# Designing a minibinder against glutamate 5-kinase

A tyrosine on a loop marks one edge of this site on *Bradyrhizobium* glutamate 5-kinase. Beside it, a helix rich in leucines and acidic residues meets strands bearing two lysines. All structures and binding effects described here are computed, and none is measured.

Target sequence: MLAEDLQGDIAELLDDPDYGRKVVLRREVPGTYDETTGATAPATQLSNTTRGLLLGYRDSLVDGTLIKRGDRKCILRVKGMTMSPQETDLLDVFDKTGKVITDTYTVVSFKTGELGGVPYLYTLQVRK

Starting binder, 83 residues: QEELTRKEVREFANRIVKKIEKRFGGKSIEEILAKIGNPKFARSLMRVFSRLFNLPENEKVLLSEVQDLAEFIEDIIDDLPLQ

Co-folded model of the target and the binder:
């Protein structure tokens, strides 16, 4: 309903090549330890490719503890995602071609914009 | 969490419009967005903003939910390379 409509509207904004960037949100999932063999399975990786907008924080908000100099705000296109952000997730930011990673950030914190429990917006605080 | 009526959401949205217009010397939202130089982006942003004014009659919203959307709109407008 309204949340789904907002997902679509925000997708149109962030799909714009002049403003949005291709990004990948990713998370390492540790392998399970097998007590019988004494071996641990290889780690796997969850990831979602989407679009994001990187913004700065105002200097007045930078305090060196909660928000550090160089932190970025990244707003994610939610439509089509299957992951929700978590702290310590990684965020790869791509160049205009969508083929070269220009930066990789760690997710420090996040906020979910939702209506009636349906997410339409993720806002990340990210740090290198 | 405080639920808002449609009238209260409209009043909230009007306060956000006035805040933005005051920040930009009294220009209308349409005039501000016209300076972006990307009309498709400007129309899409305006559509997001208009969702606050055109809530379906059956939609119930919390104050925190409309504040999140307003914050997103303000963040975009504050970051635009205008002029």
């Amino acid at each position: 309903m309204l949340a789904e409509d907002l997902q679509g509207d925000i997708a149109e904004l962030l799909d714009d090549p002049d403003y949005g960037r291709k990004v990948v949100l990713r998370r390492e999932v540790p392998g399970t330890y097998d007590e019988t063999t004494g071996a641990t399975a290889p780690a796997t990786q969850l990831s979602n490719t989407t679009r994001g907008l990187l913004l700065g924080y105002r200097d007045s908000l930078v305090d060196g503890t909660l928000i550090k100099r160089g932190d970025r705000k990244c707003i994610l296109r939610v439509k089509g995602m299957t992951m929700s952000p978590q702290e310590t997730d990684l965020l790869d930011v791509f160049d205009k071609t969508g083929k070269v990673i220009t930066d990789t950030y760690t997710v420090v914190s996040f906020k979910t914009g939702e209506l009636g429990g349906v997410p339409y917006l993720y806002t990340l605080q990210v740090r290198k | 969490q405080e639920e808002l009526t449609r009238k209260e959401v409209r009043e909230f949205a009007n306060r956000i419009v006035k805040k933005i217009e005051k920040r930009f010397g009294g220009k209308s939202i349409e005039e501000i967005l016209a300076k972006i130089g990307n009309p498709k982006f400007a129309r899409s942003l305006m559509r997001v903003f208009s969702r606050l004014f055109n809530l379906p009659e059956n939609e119930k919203v919390l104050l925190s939910e409309v504040q999140d959307l307003a914050e997103f709109i303000e963040d975009i407008i504050d970051d635009l390379p205008l002029q």

The binder's helix 3 lies along the target's acidic helix, while its helix 4 reaches across the strands. Each step makes two substitutions in the binder and is compared with the reference, the best design so far.

## Helix 4 and the target's strands

In which direction is E65K+D75E predicted to shift affinity? Sharply downward. In the starting design, binder E65 rests against target E114 and L115 and hydrogen-bonds to the backbone of target G116, while binder D75 forms a salt bridge with target K73. The variant cannot be placed reliably on the target, so contacts cannot show whether the charge reversal or the longer acid is responsible.

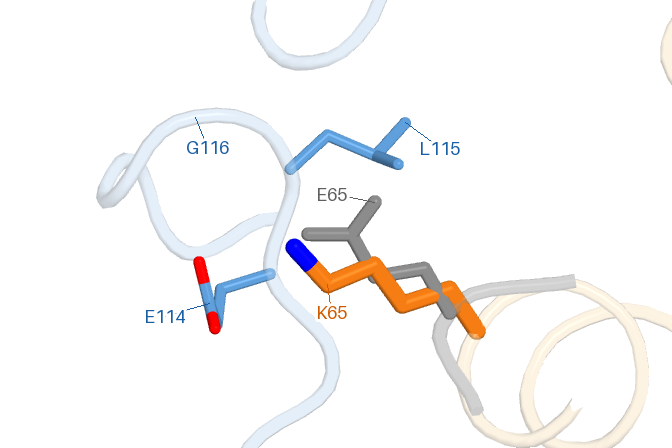
E65K near target E114, L115 and G116, with the old side chain gray, the new one orange and target residues blue. Each close-up shows one of several predicted models, with close polar atoms joined by dashes; the discussion ignores those that don't recur across predictions.

Is E65Q+D79N predicted to strengthen or weaken binding? To strengthen it. Binder Q65 stays against target L115 and now hydrogen-bonds to the backbone of target E114. Binder N79, in the loop after helix 4, keeps its contact with target L55 and adds a backbone hydrogen bond to target Y19. Both amides remove a negative charge, which plausibly helps near acidic E114, though their contributions cannot be separated. This design becomes the reference.

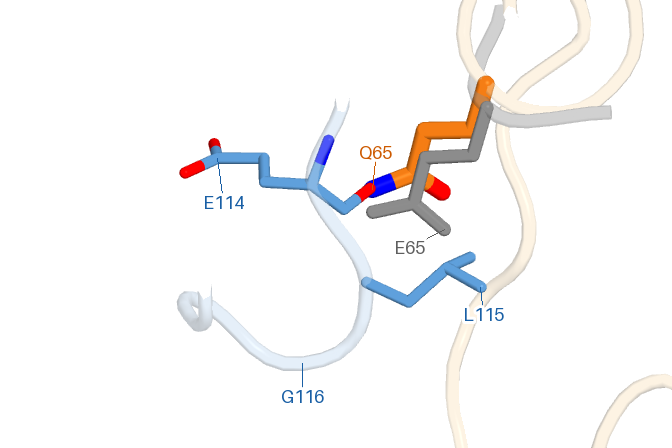
E65Q beside target E114, L115 and G116.

If Q65N+D68E were the only difference from the reference, would predicted binding stay the same? No, it would decrease. Binder N65 retains the glutamine's contacts, and both new residues hydrogen-bond to target Y120. However, binder E68 gives up the salt bridge that aspartate makes with target K111, and the new bonds may not repay that loss. Neither substitution is kept.

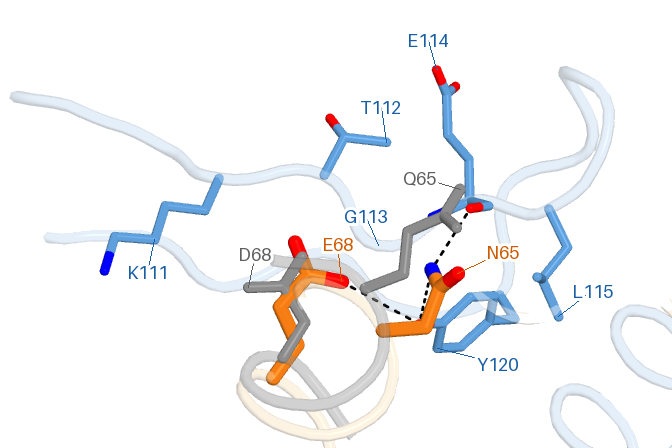
Q65N and D68E among target K111, E114, L115 and Y120.

## Helix 3, the loops and their neighbors

Does K40R+S44N improve, impair or maintain modelled binding? It likely impairs it. In helix 3, binder K40 leans on target E12 and binder S44 hydrogen-bonds to it. R40 instead pairs with target D16, while N44 keeps only the contact with target L13. Both positions thus let go of E12, which may outweigh the new salt bridge. The reference stands.

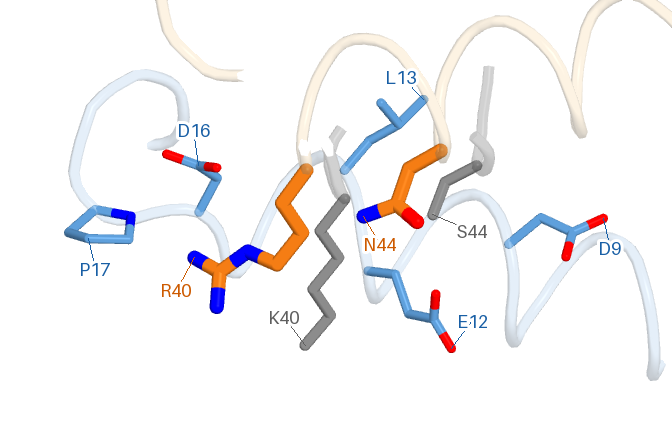
K40R and S44N near target E12, L13 and D16.

After N38S+Q65D, does predicted binding go down? Yes, steeply. Binder S38, in the loop before helix 3, preserves the asparagine's hydrogen bond to target D16. Binder D65 still touches target L115 but loses the backbone bond to target E114 and returns a negative charge to that neighborhood. This makes position 65 the likelier cause, although it is not tested alone. The pair is discarded.

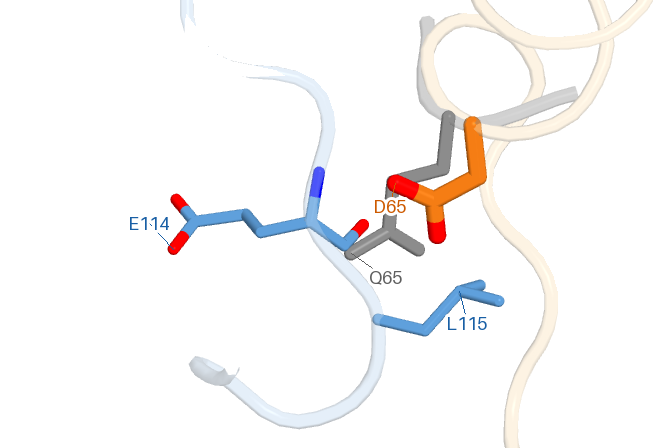
Q65D beside target E114 and L115.

Might K40Q+E59W make this a weaker binder? Yes, a weaker one is predicted. Binder Q40 hydrogen-bonds to target E12, and binder W59, in the loop between helices 3 and 4, lies against target L115 where the glutamate only grazes target G116. These apparent gains do not explain the result, though removing a positive charge near the acidic helix may cost something. Neither is retained.

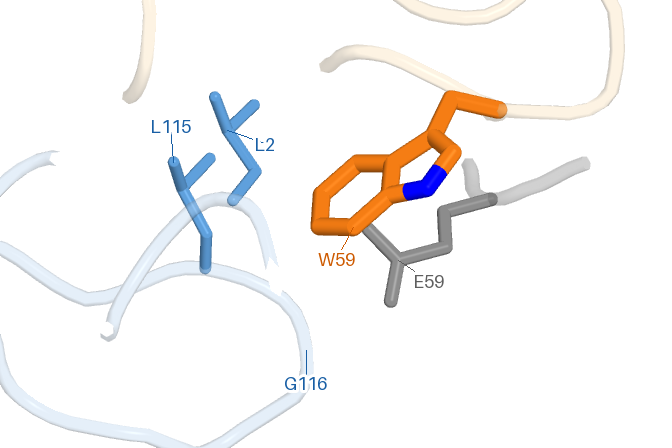
E59W near target L2, L115 and G116.

Which way is affinity expected to move with R47H+E71N? Downward. Binder R47 in helix 3 forms salt bridges with target D9 and E12, and binder E71 in helix 4 does so with target K73 and K111. The shorter, mostly neutral H47 hardly reaches D9, and N71 holds no lasting contact. Charge pairing disappears on both helices, a likely reason for the drop. The reference is unchanged.

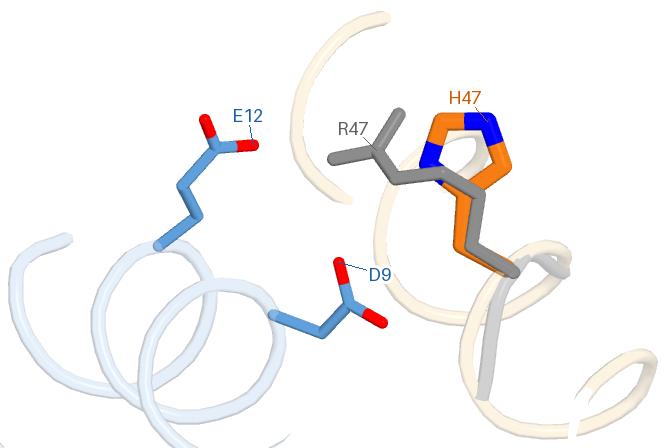
R47H facing target D9 and E12.

Is F24H+K40R predicted to tighten or loosen binding? To loosen it. Binder position 24, in helix 1, has no persistent target contact with either ring, so any effect there is probably on the binder's own fold. Binder R40 again leaves target E12 for a salt bridge with target D16, and binder N79 again loses its bond to target Y19. That shared pattern casts suspicion on arginine without isolating it. Both substitutions are dropped.

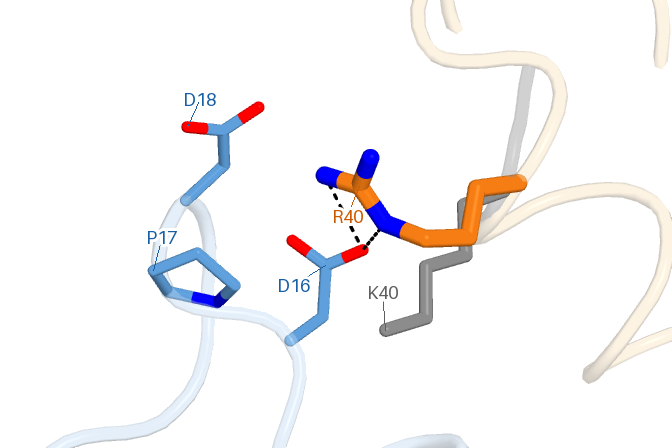
K40R near target D16, P17 and D18, with the old binder laid onto the new pose.

With E59D+L69K as the only difference, would computed binding hold steady? No, it would fall. Binder position 59 remains marginal, brushing target L115 instead of G116. In helix 4, binder L69 sits against target L6, whereas K69 only skims target Y120. Binder R51 also loses its salt bridge to target D5. A charged side chain probably suits this hydrophobic spot poorly, and the reference stays.

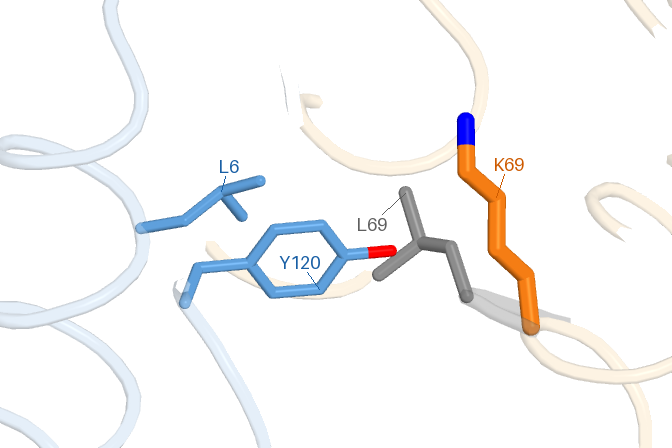
L69K near target L6 and Y120.

Would N38D+L45I be expected to improve, impair or maintain binding? To impair it greatly. Binder D38 replaces a hydrogen bond to target D16 with a close approach of two negative charges. Binder I45, branched near the backbone of helix 3, scarcely meets target L13, which the leucine rests against. Repulsion and poorer packing could both contribute, and neither change goes forward.

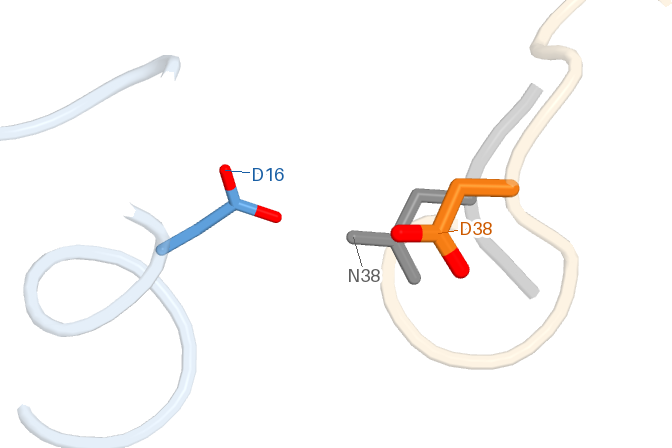
N38D next to target D16.

Does modelled binding drop after S44E+I76L? Yes, it drops. Binder E44 still touches target L13, but puts a negative charge beside target E12 where serine offers a hydrogen bond. Nearby, binder R47 loses its salt bridge with target D9. Binder L76 meets target Y19 just as the isoleucine does, so the added acid seems the likelier culprit. The pair is set aside.

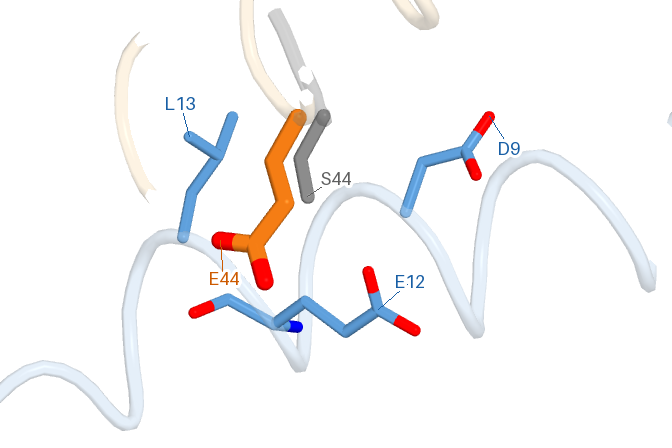
S44E beside target D9, E12 and L13.

## Toward the ends of the binder

Could D68A+N79W leave the binder with a weaker hold? Yes, a much weaker one is predicted. Binder A68 cannot form the salt bridge with target K111 and only brushes target G113, Y120 and L121. Binder W79 spreads over target Y19, L53 and L55 but lacks the backbone bond to Y19. The broader hydrophobic contact apparently fails to offset the lost polar ones. The reference remains.

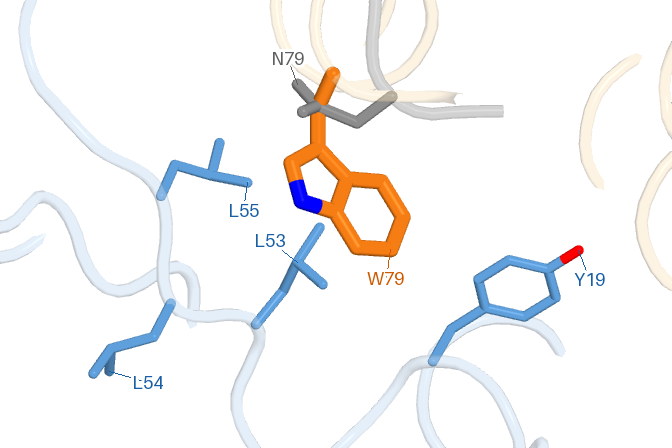
N79W among target Y19, L53, L54 and L55.

In which direction does E3P+R6P shift predicted affinity? Upward. Binder positions 3, in the opening loop, and 6, in helix 1, make no lasting target contact before or after, so direct contacts do not explain the gain. Proline restricts the backbone and is often tolerated at the start of a helix, so the pair may steady the fold. This design becomes the reference.

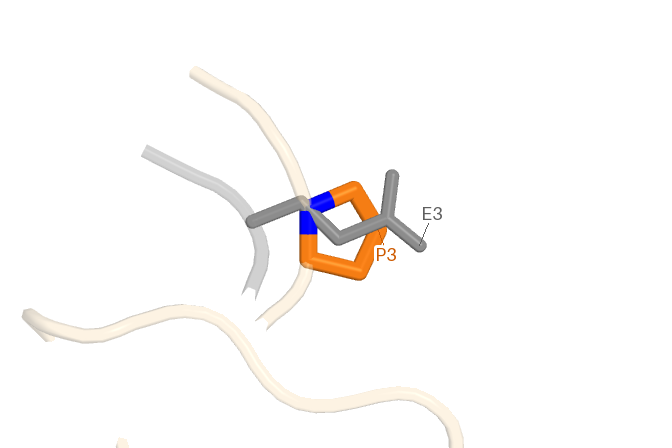
E3P, with no target residue close enough to be drawn.

## The hydrophobic center and its rim

Should E59K+D75E strengthen or weaken binding, according to the predictions? It should weaken it greatly. In this reference, binder E59 hydrogen-bonds to the backbone of target G116, and K59 finds no stable partner. Binder E75 keeps the aspartate's salt bridge to target K73 and its contacts with target L55 and I75. Both variants carrying D75E fare very poorly, but the contacts reveal no fault in it, and it never appears alone. The pair is rejected.

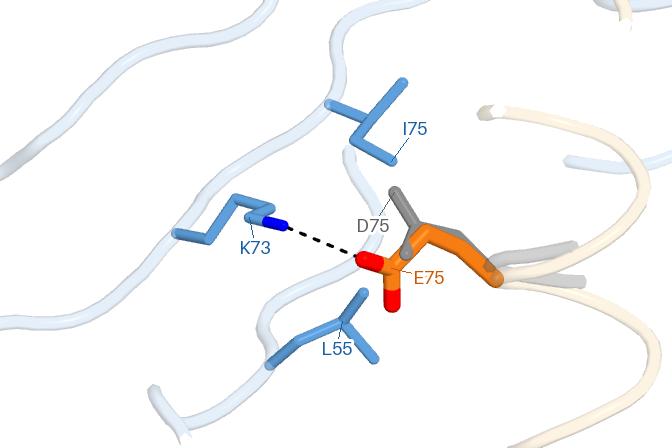
D75E beside target L55, K73 and I75.

If only V48I+F72L differed from the reference, would predicted binding be the same? No, it would be far weaker. Binder F72 in helix 4 spans target I10, L13, I75 and L121, and the smaller L72 no longer reaches L13. Binder I48 in helix 3 adds target I10 and L13 to the valine's contact with D9, but binder L45 loses L13. Extra bulk at 48 seemingly cannot replace the ring, and may itself disturb the fit. Neither is kept.

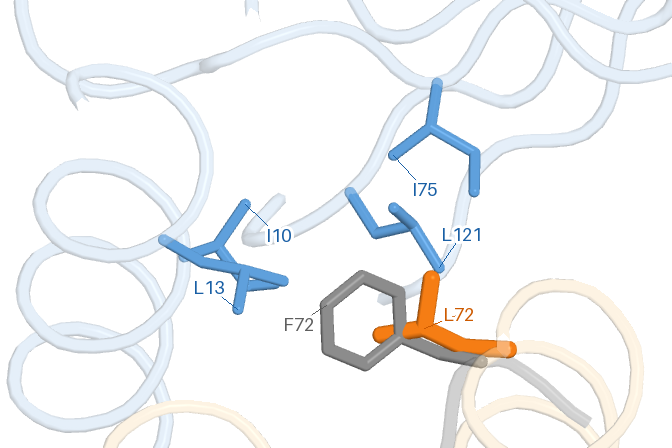
F72L among target I10, L13, I75 and L121.

Is L45F+E59K likely to improve, impair or maintain binding? It is predicted to impair it. Binder F45, though larger than leucine, makes only glancing contact with target L13, and binder K59 again forfeits the bond to target G116. Since isoleucine at 45 also meets L13 poorly, leucine's shape may matter more than hydrophobicity alone. The reference holds.

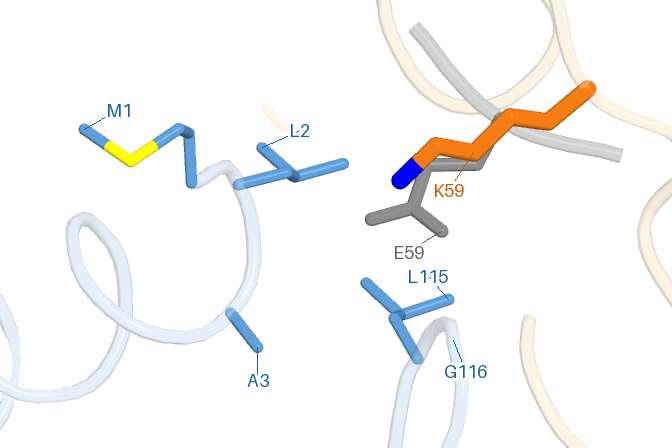
E59K near target L2, L115 and G116.

Does computed binding go down with R47K+F72I? Yes, by a wide margin. Binder K47 preserves the salt bridges to target D9 and E12. Binder I72 retains only target L121, losing I10, L13 and I75. Together with the leucine variant, this suggests that a broad ring is needed to bridge the target's helix and strands, though neither variant isolates position 72. Both substitutions are discarded.

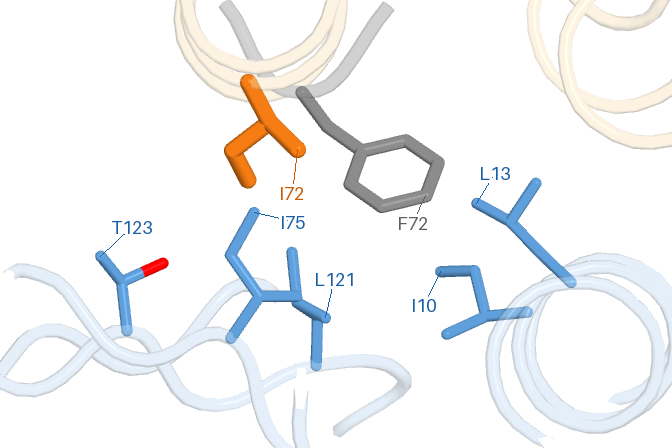
F72I near target I10, L13, I75, L121 and T123.

## What this target wants

The best design carries E3P+R6P+E65Q+D79N. It is predicted to bind far better than the start, and its interface is modelled with confidence.

Final binder: QEPLTPKEVREFANRIVKKIEKRFGGKSIEEILAKIGNPKFARSLMRVFSRLFNLPENEKVLLSQVQDLAEFIEDIIDNLPLQ

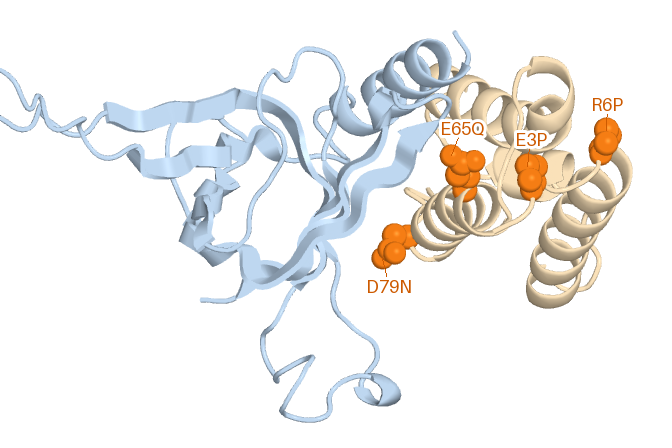
The whole final complex, with the target pale blue, the binder pale orange and side chains that differ from the start as orange spheres.

Because substitutions come in pairs, preferences at single positions are inferences. At the center, the predictions favor phenylalanine at binder 72, supported by leucines at 45 and 69 against target L13 and L6. Around it they favor matched charges: binder R47 and R51 face target D5, D9 and E12, while binder D68, E71 and D75 face target K73 and K111.

At the rim, the predictions favor binder N38 by target D16, K40 and S44 by target E12, E59 by target G116, Q65 by target E114 and N79 by target Y19. The two prolines appear to help from outside the interface.

They argue against acids at binder 38, 44 or 65, lysine at 59, 65 or 69, longer acids at 68 or 75, and smaller side chains at 72. Extra bulk or a new bond seems a poor trade when it displaces an established contact.